# Reading a minibinder's interface with YcfA

Our starting design is a 90-residue minibinder that rests helices 1 and 3 against the bacterial putative RNA binding protein YcfA, of the HicA-like mRNA interferase family.

Target sequence: MSNISVLKPQEVVRILENLGFVEVRQKGSHKQFRHQDGRGTTVPFHKSRDISPRLLRQIANDIGLSVEEMLESQ

Starting design: SAFETARSEFIALMRIMAAGAYNTLRETRALLRKAKKLQRKLRKLRKTGAHPVWLRVNIATTKQTIRRLRREIRALKRNPGQTLAALRQQ

Structure prediction before any mutation:
């Protein structure tokens, strides 16, 4: 059975906020997040579209966590 | 729960820090007291073993927040009568 995680953009935004990231700007449909330690990432925010597993891995990499660690931070 | 309350406090603090929504020595000292109190709560919660990733990461973040607030207090003390907004424009 696949362990691929699929999250809605709202869920990814909530995880980032839980981890101390704050939205600092929005460019089109993309929300840009920053952390006090200089880390940053971008989330495409379309309520009708899930965040792809590839993009979720990229976001996790941007913030220095595994996808599993992100999910444990919900 | 105690964890959910602490997480909400942490998120609110992060929003204040990102917005720079504090300016005077009195306001900055009040935020420092809140950040220190939050850090004590987080360290106590960490001892329970629950939420280990969240607590590890955000104890570190709260420490960084405390360091920033201490620097800002020093800047305000060096510049009596100024606000942080005025000092940030330099």
């Amino acid at each position: 059975m696949s362990n691929i995680s699929v999250l809605k953009p709202q869920e990814v935004v909530r995880i980032l906020e839980n981890l101390g990231f704050v939205e600092v700007r929005q460019k089109g449909s993309h929300k840009q997040f920053r952390h006090q330690d200089g880390r940053g990432t971008t989330v495409p925010f379309h309520k009708s579209r899930d965040i792809s597993p590839r993009l979720l891995r990229q976001i996790a990499n941007d913030i220095g966590l595994s996808v599993e660690e992100m999910l444990e931070s919900q | 729960s105690a964890f959910e309350t602490a997480r909400s406090e942490f998120i609110a603090l992060m929003r204040i820090m990102a917005a720079g929504a504090y300016n005077t020595l009195r306001e900055t000292r009040a935020l420092l007291r809140k950040a220190k109190k939050l850090q004590r709560k987080l360290r106590k919660l960490r001892k329970t073993g629950a939420h280990p990733v969240w607590l590890r990461v955000n104890i570190a973040t709260t420490k960084q927040t405390i360091r920033r607030l201490r620097r800002e207090i020093r800047a305000l003390k060096r510049n009596p009568g100024q606000t942080l907004a005025a000092l940030r424009q330099q």

Every structure and binding outcome here comes from computer prediction, and none has been measured.

On binder helix 1, Arg7 lies against target Asn18, Phe10 against Leu19 and Gly20, Ile11 against Glu17 and Asn18, Met14 against Gly20, and Ala18 against Val22. On helix 3, Val53 touches target Glu69, and Arg56 forms a salt bridge with it. Binder Trp54 and Asn58 hydrogen-bond to the backbone of target Asn18, while Thr61 and Thr65 bond to target His35 and Gln36, respectively.

Each variant is made from the best design so far, the incumbent, and compared with it. Mutations always refer to the binder.

## 1. V57W

Q: Consider V57W, on helix 3. Does it raise, lower, or preserve predicted binding?

A: It lowers it. Val57 only grazes target Leu19 and Leu65, whereas tryptophan presses against both and reaches Arg39. More contact need not mean a better fit, and the large ring may be awkward to accommodate. The starting design remains the incumbent.

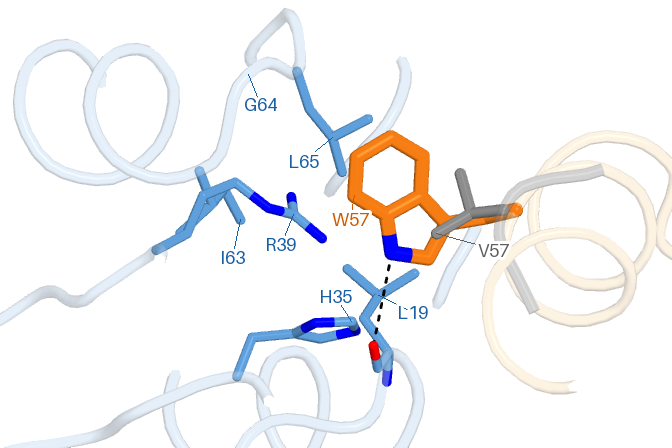
V57W, with the old side chain in gray, the new one in orange, and target residues including Leu19, Arg39 and Leu65 in blue. Here and below, any dashes link polar atoms that lie close in one sampled model; the description keeps to bonds found in a majority of the models.

## 2. F10L

Q: Does F10L, on helix 1, make the modelled binder stickier?

A: No, far less sticky in the prediction. Phe10 sits against target Leu19 and Gly20, but leucine merely brushes Glu17, Asn18 and Gly20. Glycine leaves its backbone accessible, and a flat ring probably covers that surface better than a branched side chain. We keep Phe10.

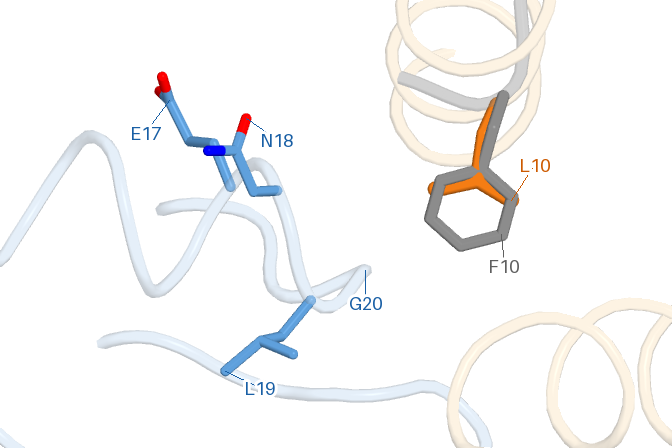
F10L beside target Glu17, Asn18, Leu19 and Gly20.

## 3. R56M

Q: Could you say whether R56M, on helix 3, is favourable for predicted binding?

A: It is strongly unfavourable. Arg56 pairs with target Glu69, and methionine offers length without the charge. The variant has no reliable pose, so blaming the lost attraction is an inference. Arginine stays.

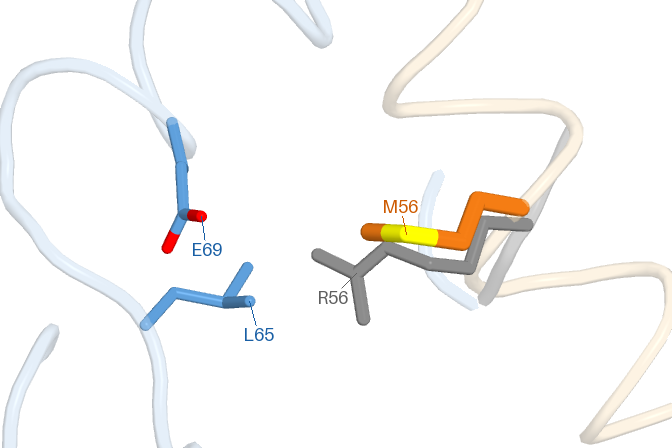
R56M with target Leu65 and Glu69.

## 4. R56P

Q: How would you label R56P for predicted binding: gain, loss, or neutral?

A: A large loss. Proline cannot form arginine's salt bridge to target Glu69, and it lacks the backbone amide hydrogen that a helix uses. Either could matter, but the binder's placement is too uncertain to tell. The incumbent stands.

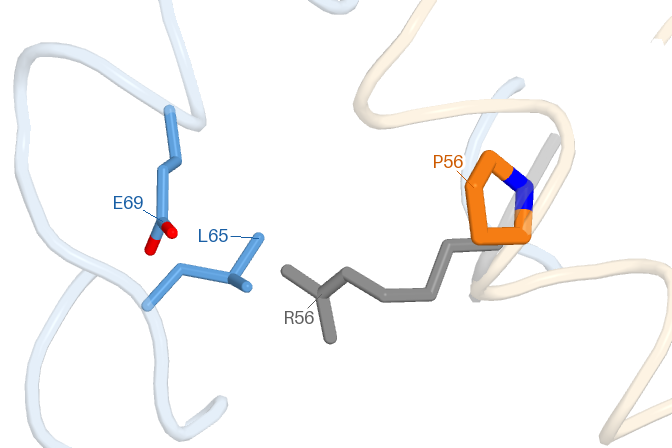
R56P with target Leu65 and Glu69.

## 5. F10H

Q: Consider F10H. Does computed binding rise, fall, or hold?

A: It falls sharply. Histidine only skims target Asn18 and Gly20, giving up phenylalanine's contact with Leu19, although binder Val57 now leans on that leucine. Aromatic character alone seems insufficient when the ring is smaller and more polar. Phe10 is retained.

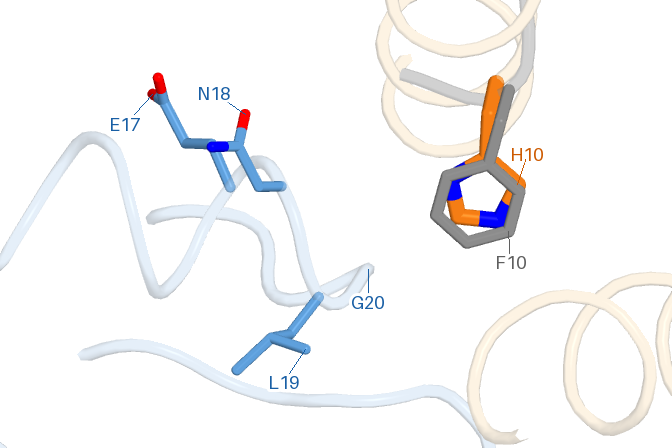
F10H near target Asn18, Leu19 and Gly20.

## 6. R15N

Q: Should we expect R15N, on helix 1, to make the binder stickier?

A: No, it is predicted to be much less sticky. Arg15 makes only glancing contact with target Glu17 and Val22, and the variant finds no dependable pose. Those contacts do not explain so large a drop, though lost charge or asparagine's poor helix preference might contribute. We keep Arg15.

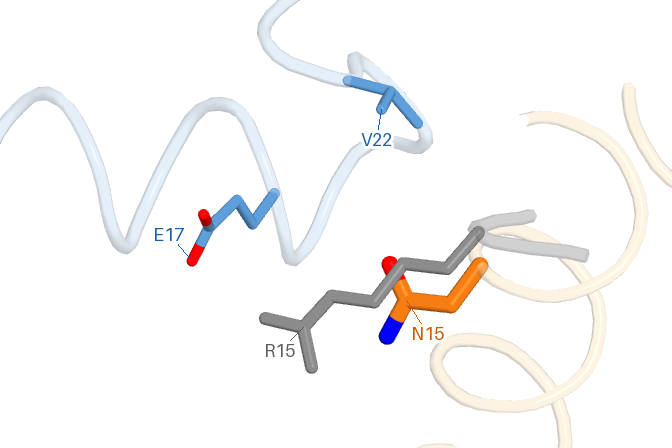
R15N with target Glu17 and Val22.

## 7. T65Y

Q: Is T65Y, on helix 3, a favourable change for modelled binding?

A: No, it is very unfavourable. Thr65 hydrogen-bonds to Gln36 in a target loop, and with tyrosine the binder cannot be placed reliably. Both residues carry a hydroxyl, but tyrosine's sits beyond a bulky ring, probably too far out for the same bond. Threonine stays.

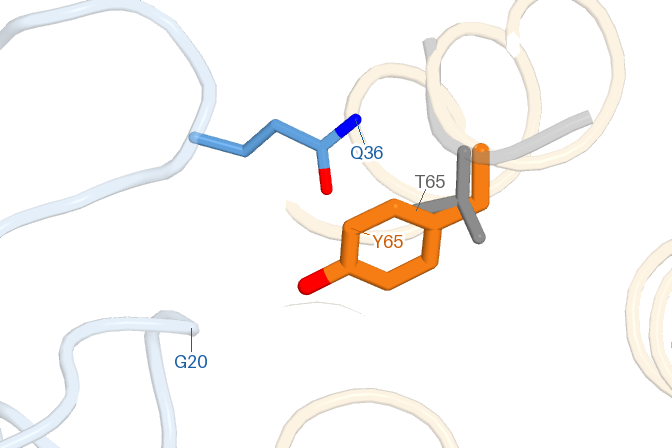
T65Y with target Gly20 and Gln36.

## 8. V53Y

Q: Is V53Y, on helix 3, a predicted gain, loss, or neutral change?

A: A heavy loss. Val53 rests against target Glu69, and a much larger ring may crowd that target helix. The variant's pose is too doubtful to confirm this. The incumbent is unchanged.

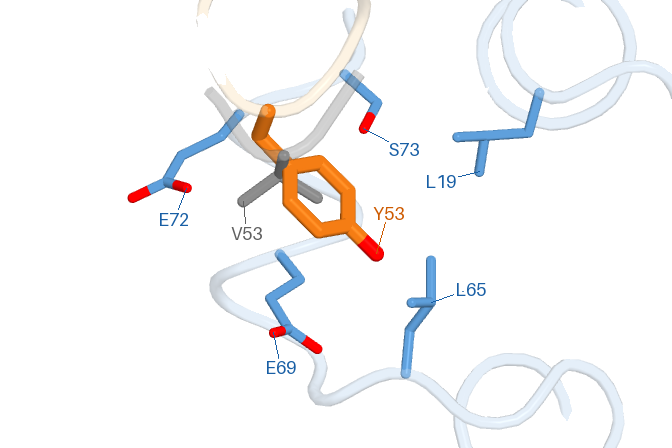
V53Y among target residues including Glu69, Glu72 and Ser73.

## 9. V53K

Q: Now consider V53K. Does it raise, lower, or preserve predicted binding?

A: It lowers it. Lysine trades valine's contact with target Glu69 for a salt bridge to Glu72. Binder Arg7 gains a hydrogen bond to target Asn18, and Arg15 settles against Val22. However, Arg7 and Ile11 lose their packing against target Asn18, as does Phe10 against Leu19. The new ion pair apparently fails to repay that rearrangement, so Val53 stays.

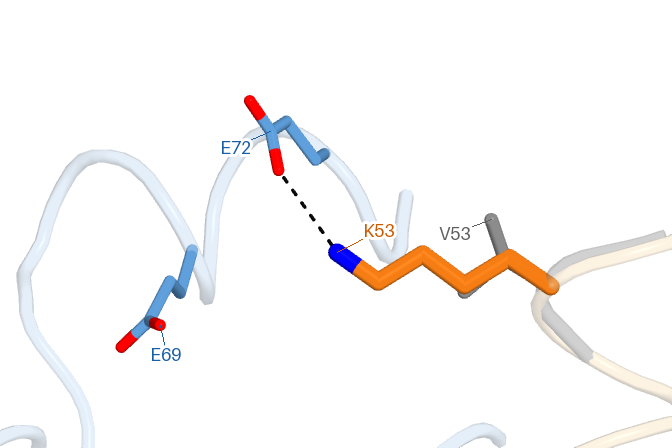
V53K with target Glu69 and Glu72, the old binder laid onto the new pose.

## 10. I11R

Q: Does I11R, on helix 1, make the modelled binder stickier?

A: Yes, it is predicted to be stickier. Arginine keeps isoleucine's contacts with target Glu17 and Asn18 and adds a hydrogen bond to Asn18. A long stem with a polar tip seems to suit this polar helix surface, despite the nearby positive charge of target Arg14. Elsewhere, binder Arg7 bonds to the backbone of target Ser73, and binder Gln64 meets Asp37. I11R is carried forward.

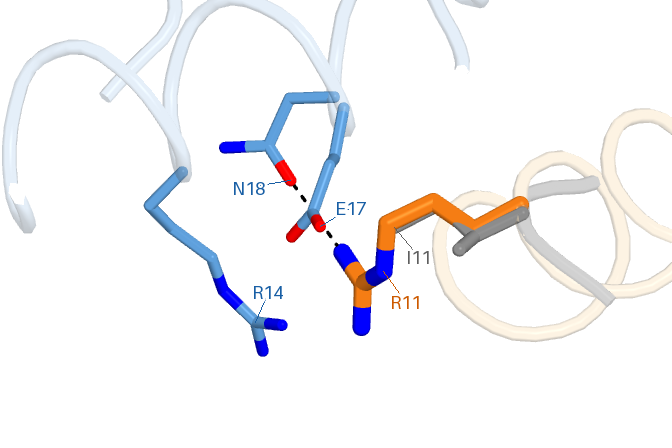
I11R beside target Arg14, Glu17 and Asn18.

## 11. A18I

Q: Would you call A18I, on helix 1, favourable for computed binding?

A: Yes, it is favourable. Alanine reaches only target Val22, while isoleucine also meets His35 and Gln36, plausibly filling spare room over the target's strands. Binder Arg15 comes to rest on Val22 as well, although Asn58 and Gln64 lose their packing against target Leu19 and Asp37, respectively. The incumbent becomes I11R+A18I.

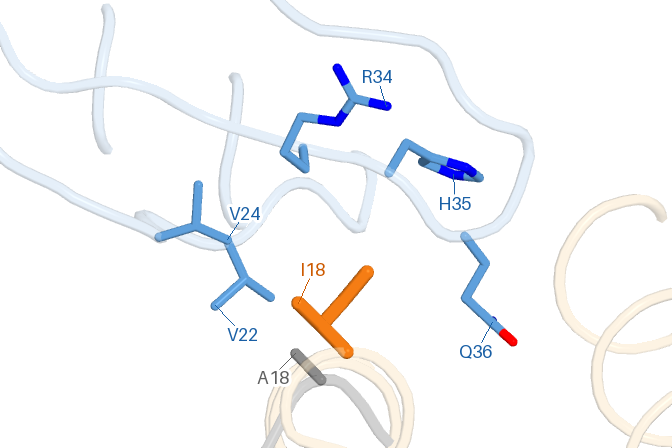
A18I with target residues including Val22, His35 and Gln36.

## 12. W54Q

Q: Which label fits predicted binding after W54Q, on helix 3: gain, loss, or neutral?

A: Gain. Tryptophan lies against target Asn18 and bonds to its backbone, whereas glutamine rests on Ser73. Binder Val57 now meets target Leu19, and binder Gln64 touches Gln36 and hydrogen-bonds to its backbone. Removing the bulky ring may let helix 3 seat better along its length. The incumbent becomes I11R+A18I+W54Q.

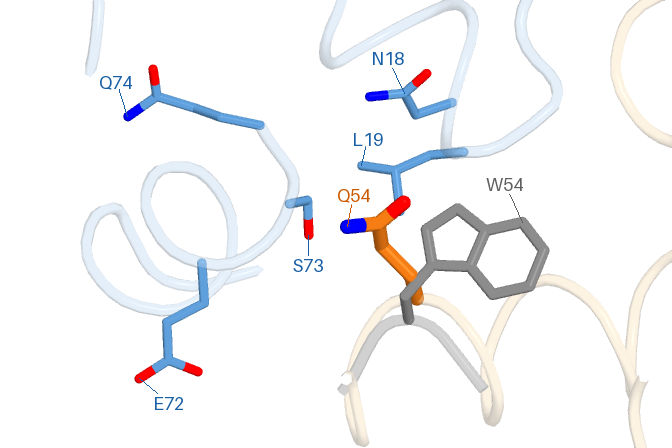
W54Q with target residues including Asn18, Leu19 and Ser73.

## 13. T65Y

Q: Consider T65Y on this incumbent. Does modelled binding rise, fall, or hold?

A: It falls steeply again. Replacing the threonine that bonds to target Gln36 leaves no trustworthy pose. The mutations elsewhere have apparently not made this spot any more welcoming to a large ring. We keep Thr65.

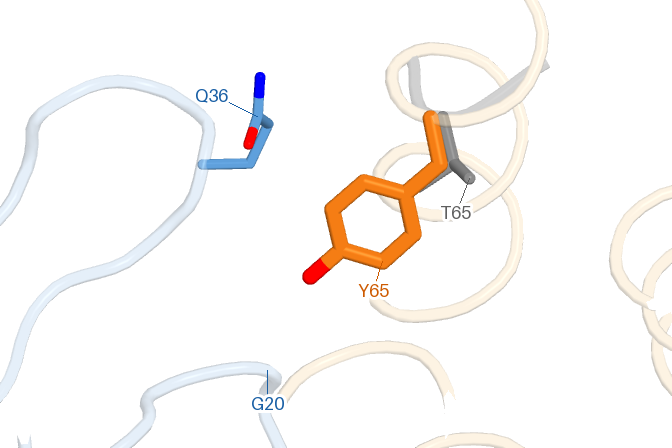
T65Y beside target Gly20 and Gln36.

## 14. F10L

Q: Is F10L expected to make the present incumbent stickier?

A: No, far less sticky by prediction. Leucine loses phenylalanine's seat on target Leu19 and Gly20, only grazing Asn18 and Gly20. Other contacts reshuffle: binder Met14 and Thr61 gain interactions with target Gln36, while Met17 loses its packing there and Gln64 its hydrogen bond. None of this appears to replace the ring, so Phe10 stays.

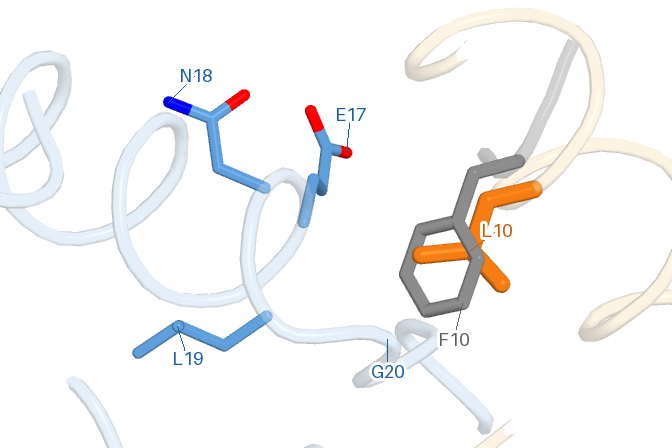
F10L near target Asn18, Leu19 and Gly20.

## 15. R68S

Q: Could you say whether R68S, on helix 3, is favourable for predicted binding?

A: It is neutral, neither favourable nor harmful. Arg68 scarcely reaches target Gln36, and serine makes no lasting contact, as suits a peripheral position. Binder Arg11 also sits closer to the like-charged target Arg14, with no evident net cost. The mutation is not adopted.

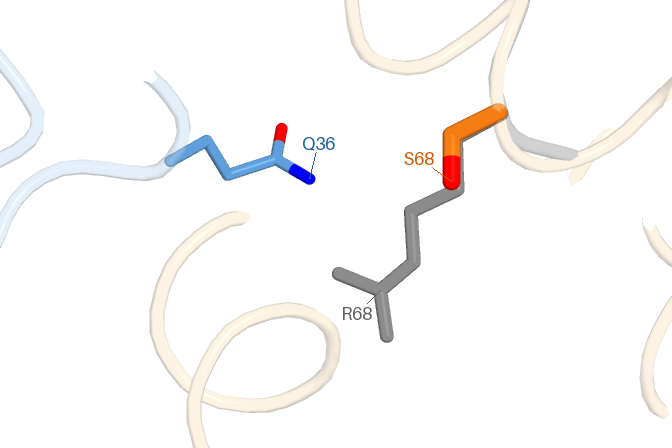
R68S with target Gln36.

## 16. R56K

Q: How would you label R56K for computed binding: gain, loss, or neutral?

A: Neutral. The salt bridge to target Glu69 disappears, lysine finds no consistent partner, and binder Arg11 again approaches target Arg14. The bridge itself therefore seems dispensable here. Positive charge may be what separates lysine from methionine and proline, though those were tried on the starting design. The incumbent keeps Arg56.

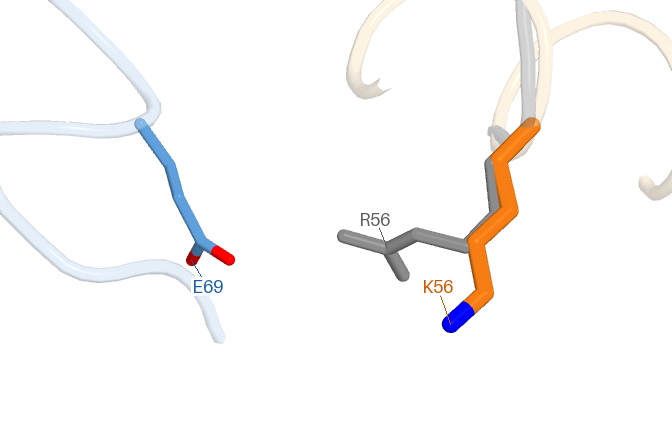
R56K with target Glu69.

## 17. F10N

Q: Consider F10N. Does it raise, lower, or preserve predicted binding?

A: It lowers it greatly. The ring covering target Leu19 and Gly20 is gone, and no convincing pose emerges. A small polar amide is presumably a poor substitute, in keeping with the need for a broad nonpolar face suggested by leucine and histidine. Phe10 remains.

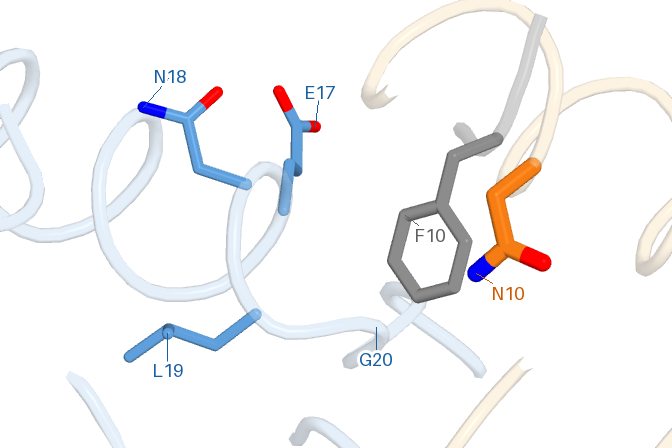
F10N with target Glu17 through Gly20, the variant laid onto the earlier design's pose.

## 18. I18M

Q: Does I18M make the modelled binder stickier?

A: No, it is predicted to be about equally sticky. Methionine keeps isoleucine's contacts with target Val22, His35 and Gln36 and extends to Val24 and Arg34. Meanwhile, binder Gln64 loses its bond to the Gln36 backbone. That loss, or the cost of ordering a flexible side chain, may offset the wider reach. We keep Ile18.

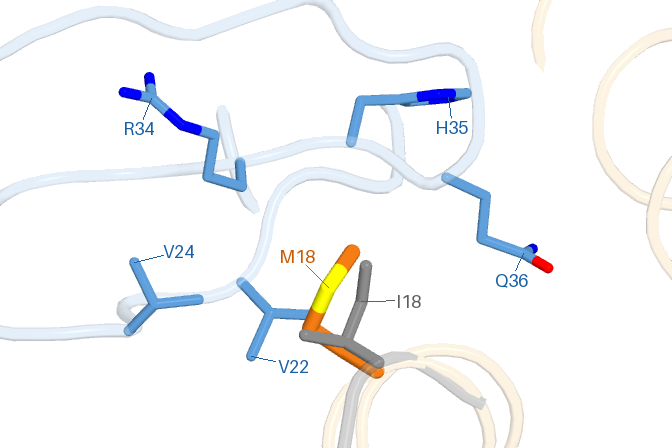
I18M with target Val22, Val24, Arg34, His35 and Gln36.

## What the target asks of a binder

The best design overall is I11R+A18I+W54Q, which is predicted to bind far better than the start and has a confidently modelled interface.

Final design: SAFETARSEFRALMRIMIAGAYNTLRETRALLRKAKKLQRKLRKLRKTGAHPVQLRVNIATTKQTIRRLRREIRALKRNPGQTLAALRQQ

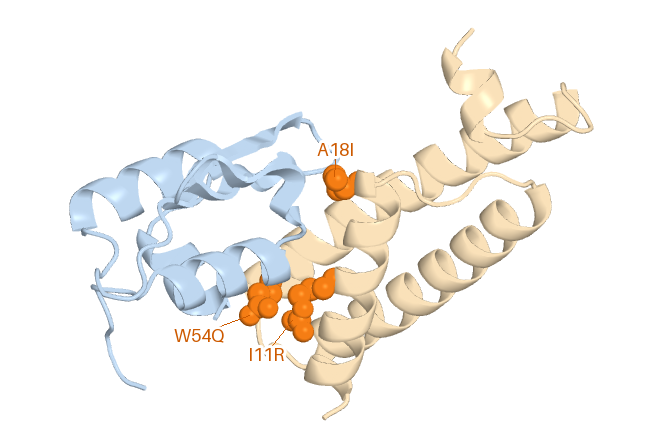
The whole final complex, with the target in pale blue, the binder in pale orange, and side chains that differ from the start as orange spheres.

On helix 1, the predictions favour phenylalanine at position 10, over target Leu19 and Gly20. They prefer arginine at 11, where it both packs and hydrogen-bonds at target Asn18, and a larger hydrophobic residue at 18, either isoleucine or methionine, over target Val22, His35 and Gln36. They also favour keeping Arg15, despite its light starting contacts.

On helix 3, they favour compact valines at 53 and 57, glutamine over tryptophan at 54, a positive side chain at 56 near target Glu69, and threonine at 65 to bond with target Gln36. Position 68 tolerates serine.

The predictions argue against large rings at 53, 54, 57 and 65, lysine at 53, methionine or proline at 56, asparagine at 15, and leucine, histidine or asparagine at 10. An added contact appears to help only when the rest of both helices can still sit well against the target.